# Fitting a minibinder to 2-amino-4-deoxychorismate dehydrogenase

A greasy leucine sits between an arginine and a cysteine on a loop of bacterial 2-amino-4-deoxychorismate dehydrogenase. That loop, a neighboring helix rich in charged residues and a glycine-containing turn form the site for a 65-residue minibinder.

Target sequence: MKVLGIAGSPREKSNSLYYLNCALEEIEKAGIATEVIALRDKKIEPCSACYDCREARLCTINDDFGEIFDKMLKAEGIVLSTPVYVSSITVPLMSVLQRSAFVAHWGGKMLMGKVGAPITVAQRAGQNMALSQMLMWYFFNGMTVPGSIYWNVCIAGTRGARDPEKDEIGIQTLKAFGKNMSAVMKKIFV

Starting binder: GLEDYRYRNRKLIEKLFKKYIERSGGKDPKKVSKKEKKKLERKIAKRLMLYRRYSIHSRRYRFLR

Computed backbone of the complex, before any changes:
Amino acid sequence: MKVLGIAGSPREKSNSLYYLNCALEEIEKAGIATEVIALRDKKIEPCSACYDCREARLCTINDDFGEIFDKMLKAEGIVLSTPVYVSSITVPLMSVLQRSAFVAHWGGKMLMGKVGAPITVAQRAGQNMALSQMLMWYFFNGMTVPGSIYWNVCIAGTRGARDPEKDEIGIQTLKAFGKNMSAVMKKIFV
Amino acid sequence: GLEDYRYRNRKLIEKLFKKYIERSGGKDPKKVSKKEKKKLERKIAKRLMLYRRYSIHSRRYRFLR
């Protein structure tokens, strides 16, 4: 079993990567391998609405999306983590979600039965709106979403704002999520 | 294997190769070297072989059968 973590931040050492690793560390402790893809240095064009994938069953835009989607298919679990920008997820992450949803759908619901949940981080607000966007991606793709003790929302900022290490509730939430996701995966992927 | 799949699906793979090149900034597929063309067509074939394994219509997904 393998879990792919996708970090949507443009920053090298981001708060969203910090929280993603809180969940992935618990998953690793449960004996499940993990891998992280950071989108900050990937070339990911927006979906062009060409609908080529309807017949071809793959995206015809030849950039870094293809390798990301190949890894999504090979993983039993997918965890998304992103900062919140104006109540929304980052643009590179949105491009991954839209293109993967089209390819998976026309390719015969290729993500069906996978497990995962989203993670959001913001200094003040917007986490639940961005979380809801990503939850709809999981639902549309026929995936199972394990819960935690709270929403997977985290409070941290950059450039002298609140440090993620001081977000006790956020950290506890992501560790509990990682433990619960691991337990669910072990029951589903025996 | 891979070469057999490429032969059986050669029309589709050629069409997808052209789209890959055209969607990479509007380049001309006819100007791609034989070596680069072969490399891309093999990548496309491997990806098509991978993707069909994850269709809910495959035998690997008993959840919906």
């Amino acid at each position: 079993m393998k879990v792919l973590g996708i970090a949507g931040s443009p920053r090298e050492k981001s708060n969203s990567l910090y929280y993603l690793n809180c969940a992935l560390e618990e998953i690793e402790k449960a004996g499940i391998a993990t891998e992280v893809i950071a989108l900050r240095d990937k070339k990911i064009e927006p979906c062009s609405a060409c609908y080529d994938c309807r017949e071809a069953r793959l995206c015809t835009i030849n950039d870094d999306f293809g390798e990301i989607f190949d890894k999504m298919l090979k993983a039993e679990g997918i965890v998304l983590s992103t900062p919140v920008y104006v109540s929304s997820i980052t643009v590179p992450l949105m491009s991954v979600l839209q293109r993967s949803a089209f390819v998976a759908h026309w390719g015969g619901k290729m993500l069906m039965g996978k497990v995962g949940a989203p993670i959001t981080v913001a200094q003040r607000a917007g986490q639940n709106m961005a979380l809801s966007q990503m939850l709809m991606w999981y639902f549309f793709n026929g995936m199972t979403v394990p819960g935690s003790i709270y929403w997977n929302v985290c409070i941290a900022g950059t450039r002298g704002a609140r440090d993620p290490e001081k977000d006790e509730i956020g950290i506890q939430t992501l560790k509990a999520f990682g433990k619960n996701m691991s337990a669910v995966m072990k029951k589903i992927f025996v | 294997g891979l070469e057999d799949y490429r032969y059986r699906n050669r029309k589709l793979i050629e069409k997808l190769f052209k789209k890959y090149i055209e969607r990479s900034g509007g380049k001309d597929p006819k100007k791609v070297s034989k070596k680069e063309k072969k490399k891309l067509e093999r990548k496309i074939a491997k990806r098509l072989m991978l993707y069909r394994r994850y269709s809910i219509h495959s035998r690997r997904y008993r959840f919906l059968r």

Every structure and outcome here reflects a prediction of the interface rather than a lab measurement.

The binder's two helices flank that leucine, target L58. Its first helix follows the target from C50 to N62, its second crosses target D70 and L73, and its tail reaches target G108 and M112. Each variant changes the binder and is compared with the template, the best design so far.

## 1. Y20→R and L48→F

Together, Y20→R and L48→F are expected to reduce affinity sharply. In the first helix, Y20 lies against target L58, T60 and N62. Arginine leaves L58 and hydrogen bonds to N62, while binder K43 loses its own bond to that asparagine. In the second helix, F48 keeps target L58 and adds A56. These modest exchanges do not explain so large a drop.

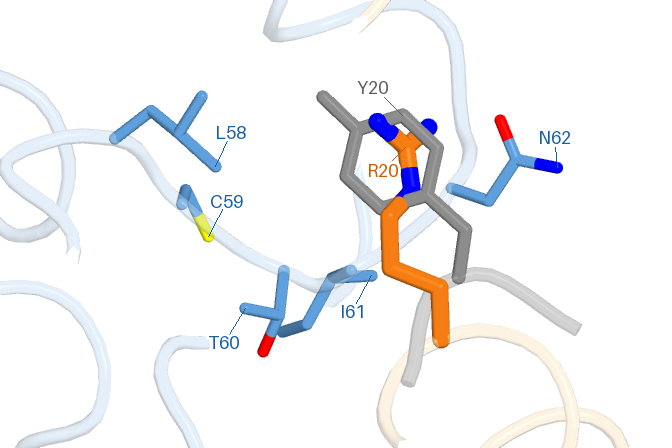
Y20→R beside target L58, T60 and N62, with the old side chain gray, the new one orange and target residues blue. These views use one predicted model apiece and draw its polar contacts as dashes; the text goes by what most predictions agree on, which may be fewer bonds.

## 2. R23→L, I44→R, Y54→H and I56→L

The combination of R23→L, I44→R, Y54→H and I56→L is predicted to be strongly deleterious. No reliable binding position emerges, so only the old contacts offer clues. Leucine cannot reproduce R23's salt bridge with target D52, and R44 puts a charge where isoleucine grazed target L58. Histidine offers less nonpolar surface than Y54 presented to target L73 and M110, while L56 reshapes a tail contact with target M112.

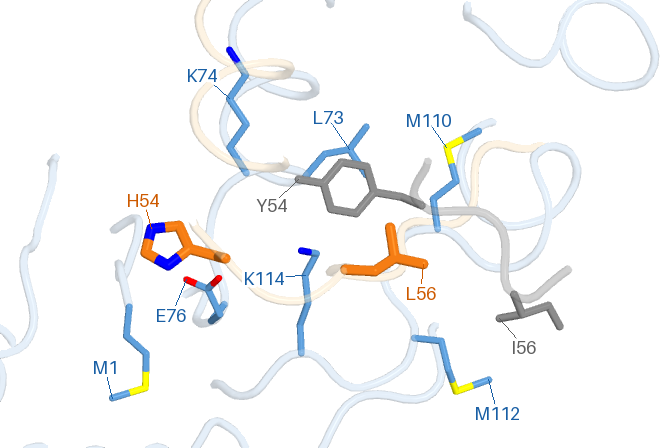
Y54→H and I56→L laid onto the template's pose, near target L73, M110 and M112.

## 3. Y20→F, S24→E, Y54→L and L64→E

Affinity is expected to fall with Y20→F, S24→E, Y54→L and L64→E. F20 keeps the tyrosine's neighbors and adds target I61, and E24, like the serine, only brushes target N62. L54 retains target L73 but not M110, and E64 gives up a faint touch on target M112. The tail rearranges, costing binder I56 its backbone hydrogen bond with target G108, which may contribute to the decline.

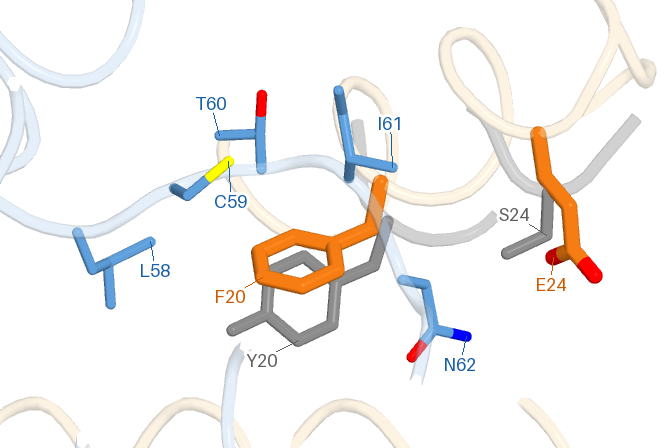
Y20→F and S24→E beside the target loop from L58 to N62.

## 4. R47→L and I56→N

Pairing R47→L with I56→N is predicted to be severely deleterious. The binder no longer settles into a trustworthy pose. In the template, R47 rests on target G66 and forms a salt bridge with D70, which leucine cannot do. Asparagine, meanwhile, replaces the nonpolar side chain lying against target K109 and M112. Either loss could be responsible.

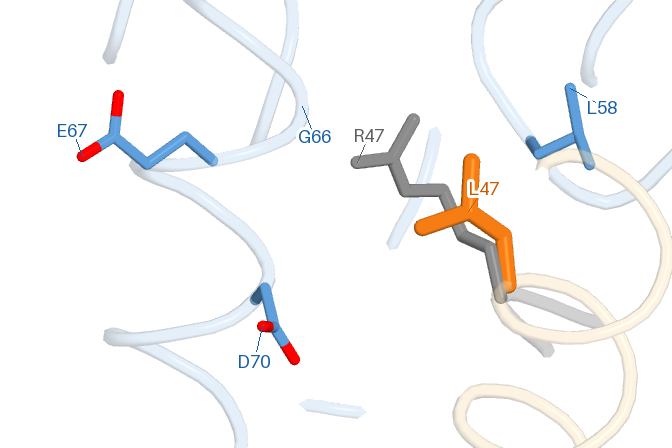
R47→L near target G66, E67 and D70.

## 5. K19→H, Y20→N and I44→E

A large reduction in affinity is expected from K19→H, Y20→N and I44→E. Again the placement is too uncertain to read. Mostly uncharged histidine is a poor substitute in K19's salt bridge with target D52, asparagine is much smaller than Y20, and E44 brings an acid near target L58. Making the surroundings of that leucine more polar is one plausible cause.

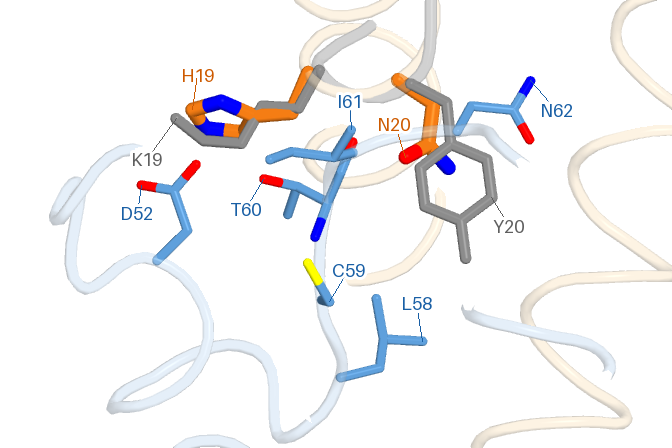
Y20→N and K19→H near target D52, L58, T60 and N62.

## 6. K15→R and Y54→W

K15→R with Y54→W is predicted to be deleterious. K15, in the first helix, forms a salt bridge with target E55, but arginine finds no lasting partner despite its matching charge. W54 touches target L73 and M110 just as tyrosine does. The missing bridge is the visible difference, though the bulkier ring could also fit less well.

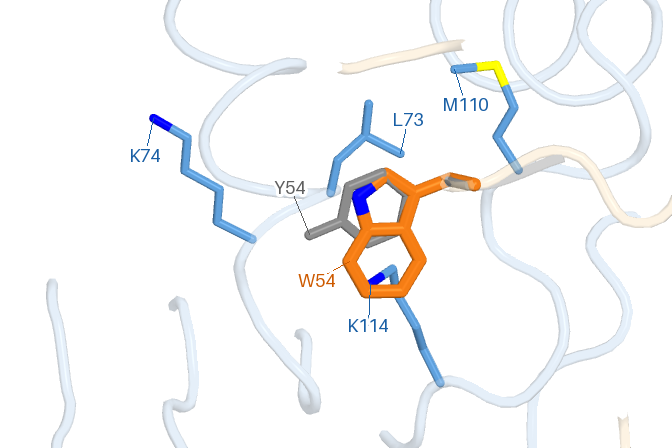
Y54→W beside target L73, K74 and M110.

## 7. L12→F and K19→L

L12→F and K19→L are expected to enhance affinity. L12 has no consistent contact, whereas the larger phenylalanine reaches target E55 and A56. L19 still lies against target D52 and T60 but gives up the salt bridge, and binder R23 loses its hydrogen bond to T60. Added nonpolar contact along the first helix seems to outweigh these losses. This variant becomes the template.

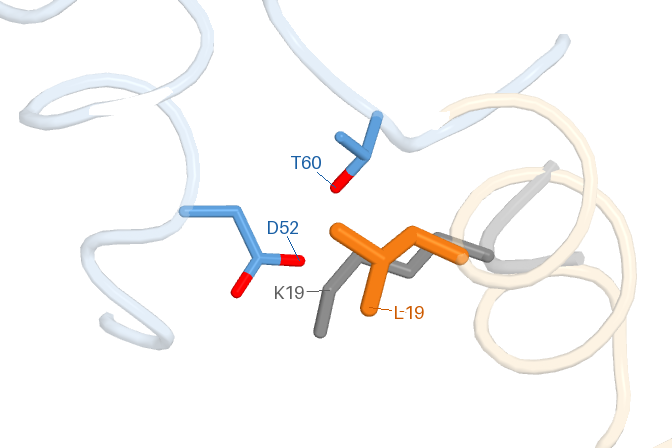
K19→L against target D52 and T60.

## 8. L16→T, Y20→M, H57→D and R60→L

The set L16→T, Y20→M, H57→D and R60→L is predicted to be beneficial. The first helix actually sheds contacts: T16 keeps target L58 but not A56, and M20 keeps target T60 and N62 but loses L58 and a hydrogen bond to the C59 backbone.

In the tail, neither D57 nor L60 holds a steady contact, yet binder Y61 now meets target G108 and binder R65 meets target W106. Lowering the tail's positive charge may help it settle near target R57 and K109. All four changes carry forward.

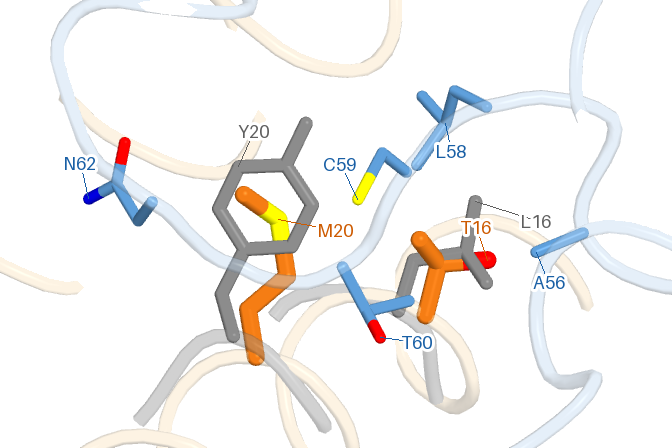
Y20→M and L16→T around target A56, L58, T60 and N62.

## 9. F12→L, L50→Y and R65→E

With F12→L, L50→Y and R65→E, affinity is expected to drop. Back at leucine, position 12 only skims target E55 and A56. Y50 likewise grazes target D70 and K74, where leucine sat snugly. E65 removes a like-charge pairing with target R54 and makes a backbone hydrogen bond to it, but abandons target W106. Binder K43 also lets go of target N62. Looser packing in several places is a reasonable explanation.

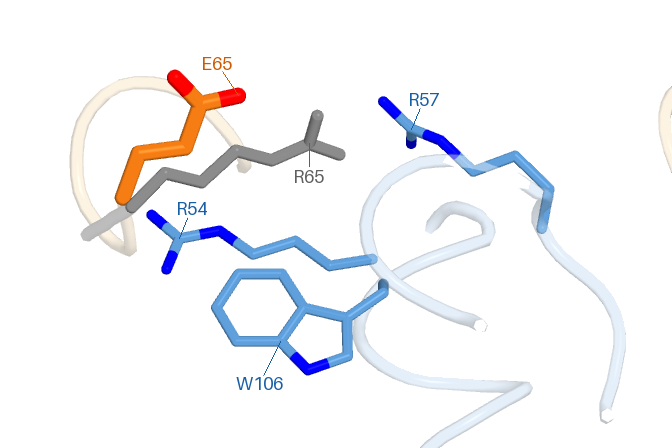
R65→E near target R54, R57 and W106.

## 10. I56→K, R59→S and R62→K

Three tail changes, I56→K, R59→S and R62→K, are together predicted to be beneficial. K56 preserves the backbone hydrogen bond with target G108 and the packing against K109 and M112, presumably using lysine's long hydrocarbon stem. Positions 59 and 62 have no stable partners before or after.

Binder L60, however, now nestles against target R57 and G107, with a backbone hydrogen bond to R57. This reseating may more than repay what binder Y54 loses at target L73 and M110, and binder Y61 at G108. The variant takes over as template.

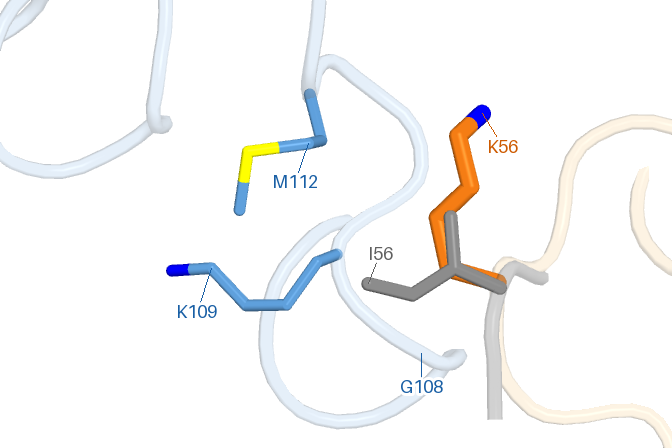
I56→K beside target G108, K109 and M112.

## 11. M20→L and L60→W

Combining M20→L and L60→W is expected to reduce affinity. Position 20 trades target T60 for N62. W60 still touches target R57 but loses G107 and the backbone hydrogen bond, and neighboring binder Y61 detaches from both residues. Tryptophan may be too bulky for the tail's close fit.

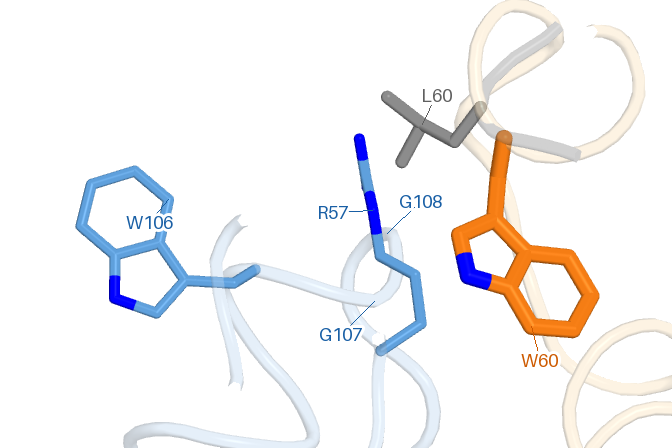
L60→W near target R57, W106 and G107.

## 12. R47→Y, L48→M and L50→I

R47→Y, L48→M and L50→I, all in the second helix, are predicted to be highly deleterious. Y47 keeps target G66 and hydrogen bonds to the E67 backbone, but the salt bridge with D70 is gone. I50 also leaves D70, binder Y51 loses its hydrogen bond to it, and M48 only grazes target L58. Stripping the aspartate of its partners probably accounts for much of the loss.

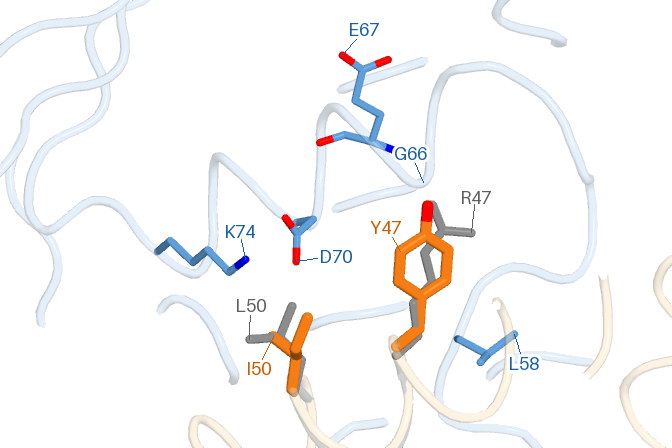
R47→Y and L50→I near target G66, E67, D70 and K74.

## 13. R47→L and L60→E

Affinity is expected to fall steeply with R47→L and L60→E. The binder shifts, and neither new residue keeps a regular contact, so the salt bridge to target D70 and the tail's hold on target R57 both disappear. Glutamate might seem a natural match for that arginine, but no pairing forms. Binder Y51 also loses its bond to D70, and binder K56 leaves target K109 and M112.

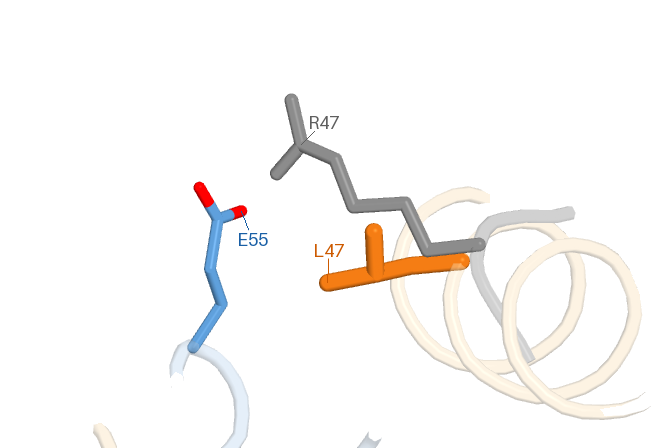
R47→L with the old binder laid onto the new pose, near target E55.

## 14. I44→V and L60→H

The prediction for I44→V with L60→H is strongly deleterious. Valine brushes target L58 much as isoleucine does. H60, however, loses target R57 and G107, and binder Y61 comes away too. New contacts along the helices, including binder L48 with target R57, evidently do not compensate. The polar ring looks the likelier cause, although it is not tested alone.

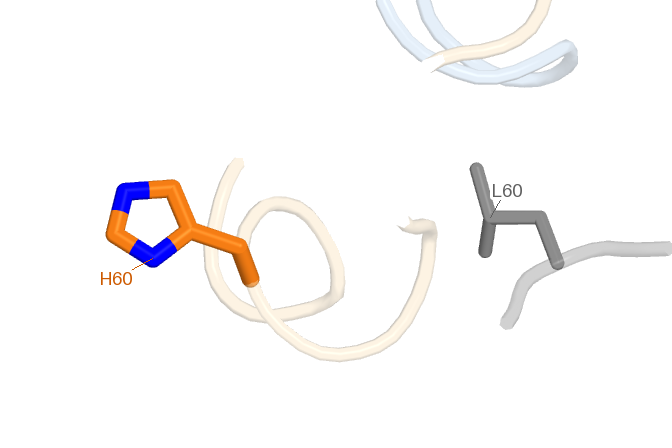
L60→H with the old binder laid onto the new pose, and no target residue close enough to draw.

## 15. K43→E, R47→I and L50→D

K43→E, R47→I and L50→D are expected to reduce affinity greatly. The prediction yields no dependable pose. The changes remove the hydrogen bond donor for target N62, the positive partner for target D70 and the leucine lying across D70 and K74. Two new acids would also face a helix already carrying target E67 and D70, making repulsion plausible.

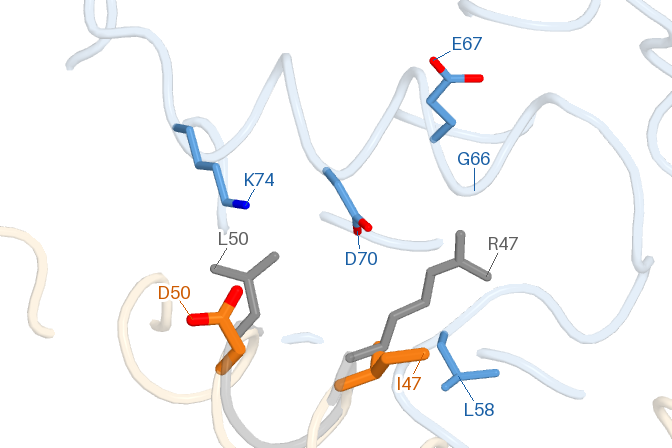
R47→I and L50→D near target E67, D70 and K74.

## What this target wants

The best design is variant 10, which includes the changes from variants 7 and 8. Its interface is confidently modelled, and its affinity is predicted to be greatly enhanced over the start.

Final binder: GLEDYRYRNRKFIEKTFKLMIERSGGKDPKKVSKKEKKKLERKIAKRLMLYRRYSKDSSLYKFLR

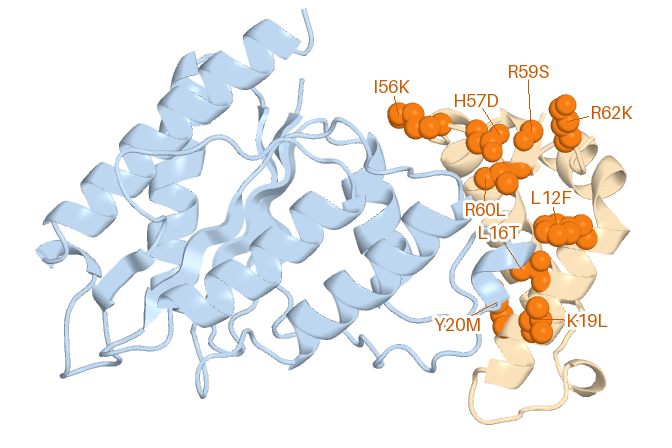
The final complex, with the target pale blue, the binder pale orange and side chains that differ from the start shown as orange spheres.

Since changes always come in groups, individual preferences are inferences. In the second helix, the predictions favor arginine at 47 and leucine at 50 around target D70. Every variant replacing R47 is predicted to be strongly deleterious. Binder L48 covers target L58, and K43 hydrogen bonds to target N62. Binder Y51, never varied, spans target L58, F69, L73 and M110 while bonding to D70.

Along the first helix, they favor largely nonpolar contact from F12, T16, L19 and M20, covering target D52, A56, L58 and T60, with binder R23 supplying the salt bridge to D52.

In the tail, they favor a long side chain at 56 that preserves the backbone bond to target G108, plus L60 and Y61 against target R57 and G107. They argue against bulky or polar replacements at 60, added charge at 44 beside target L58, and any loss of the positive partner for target D70.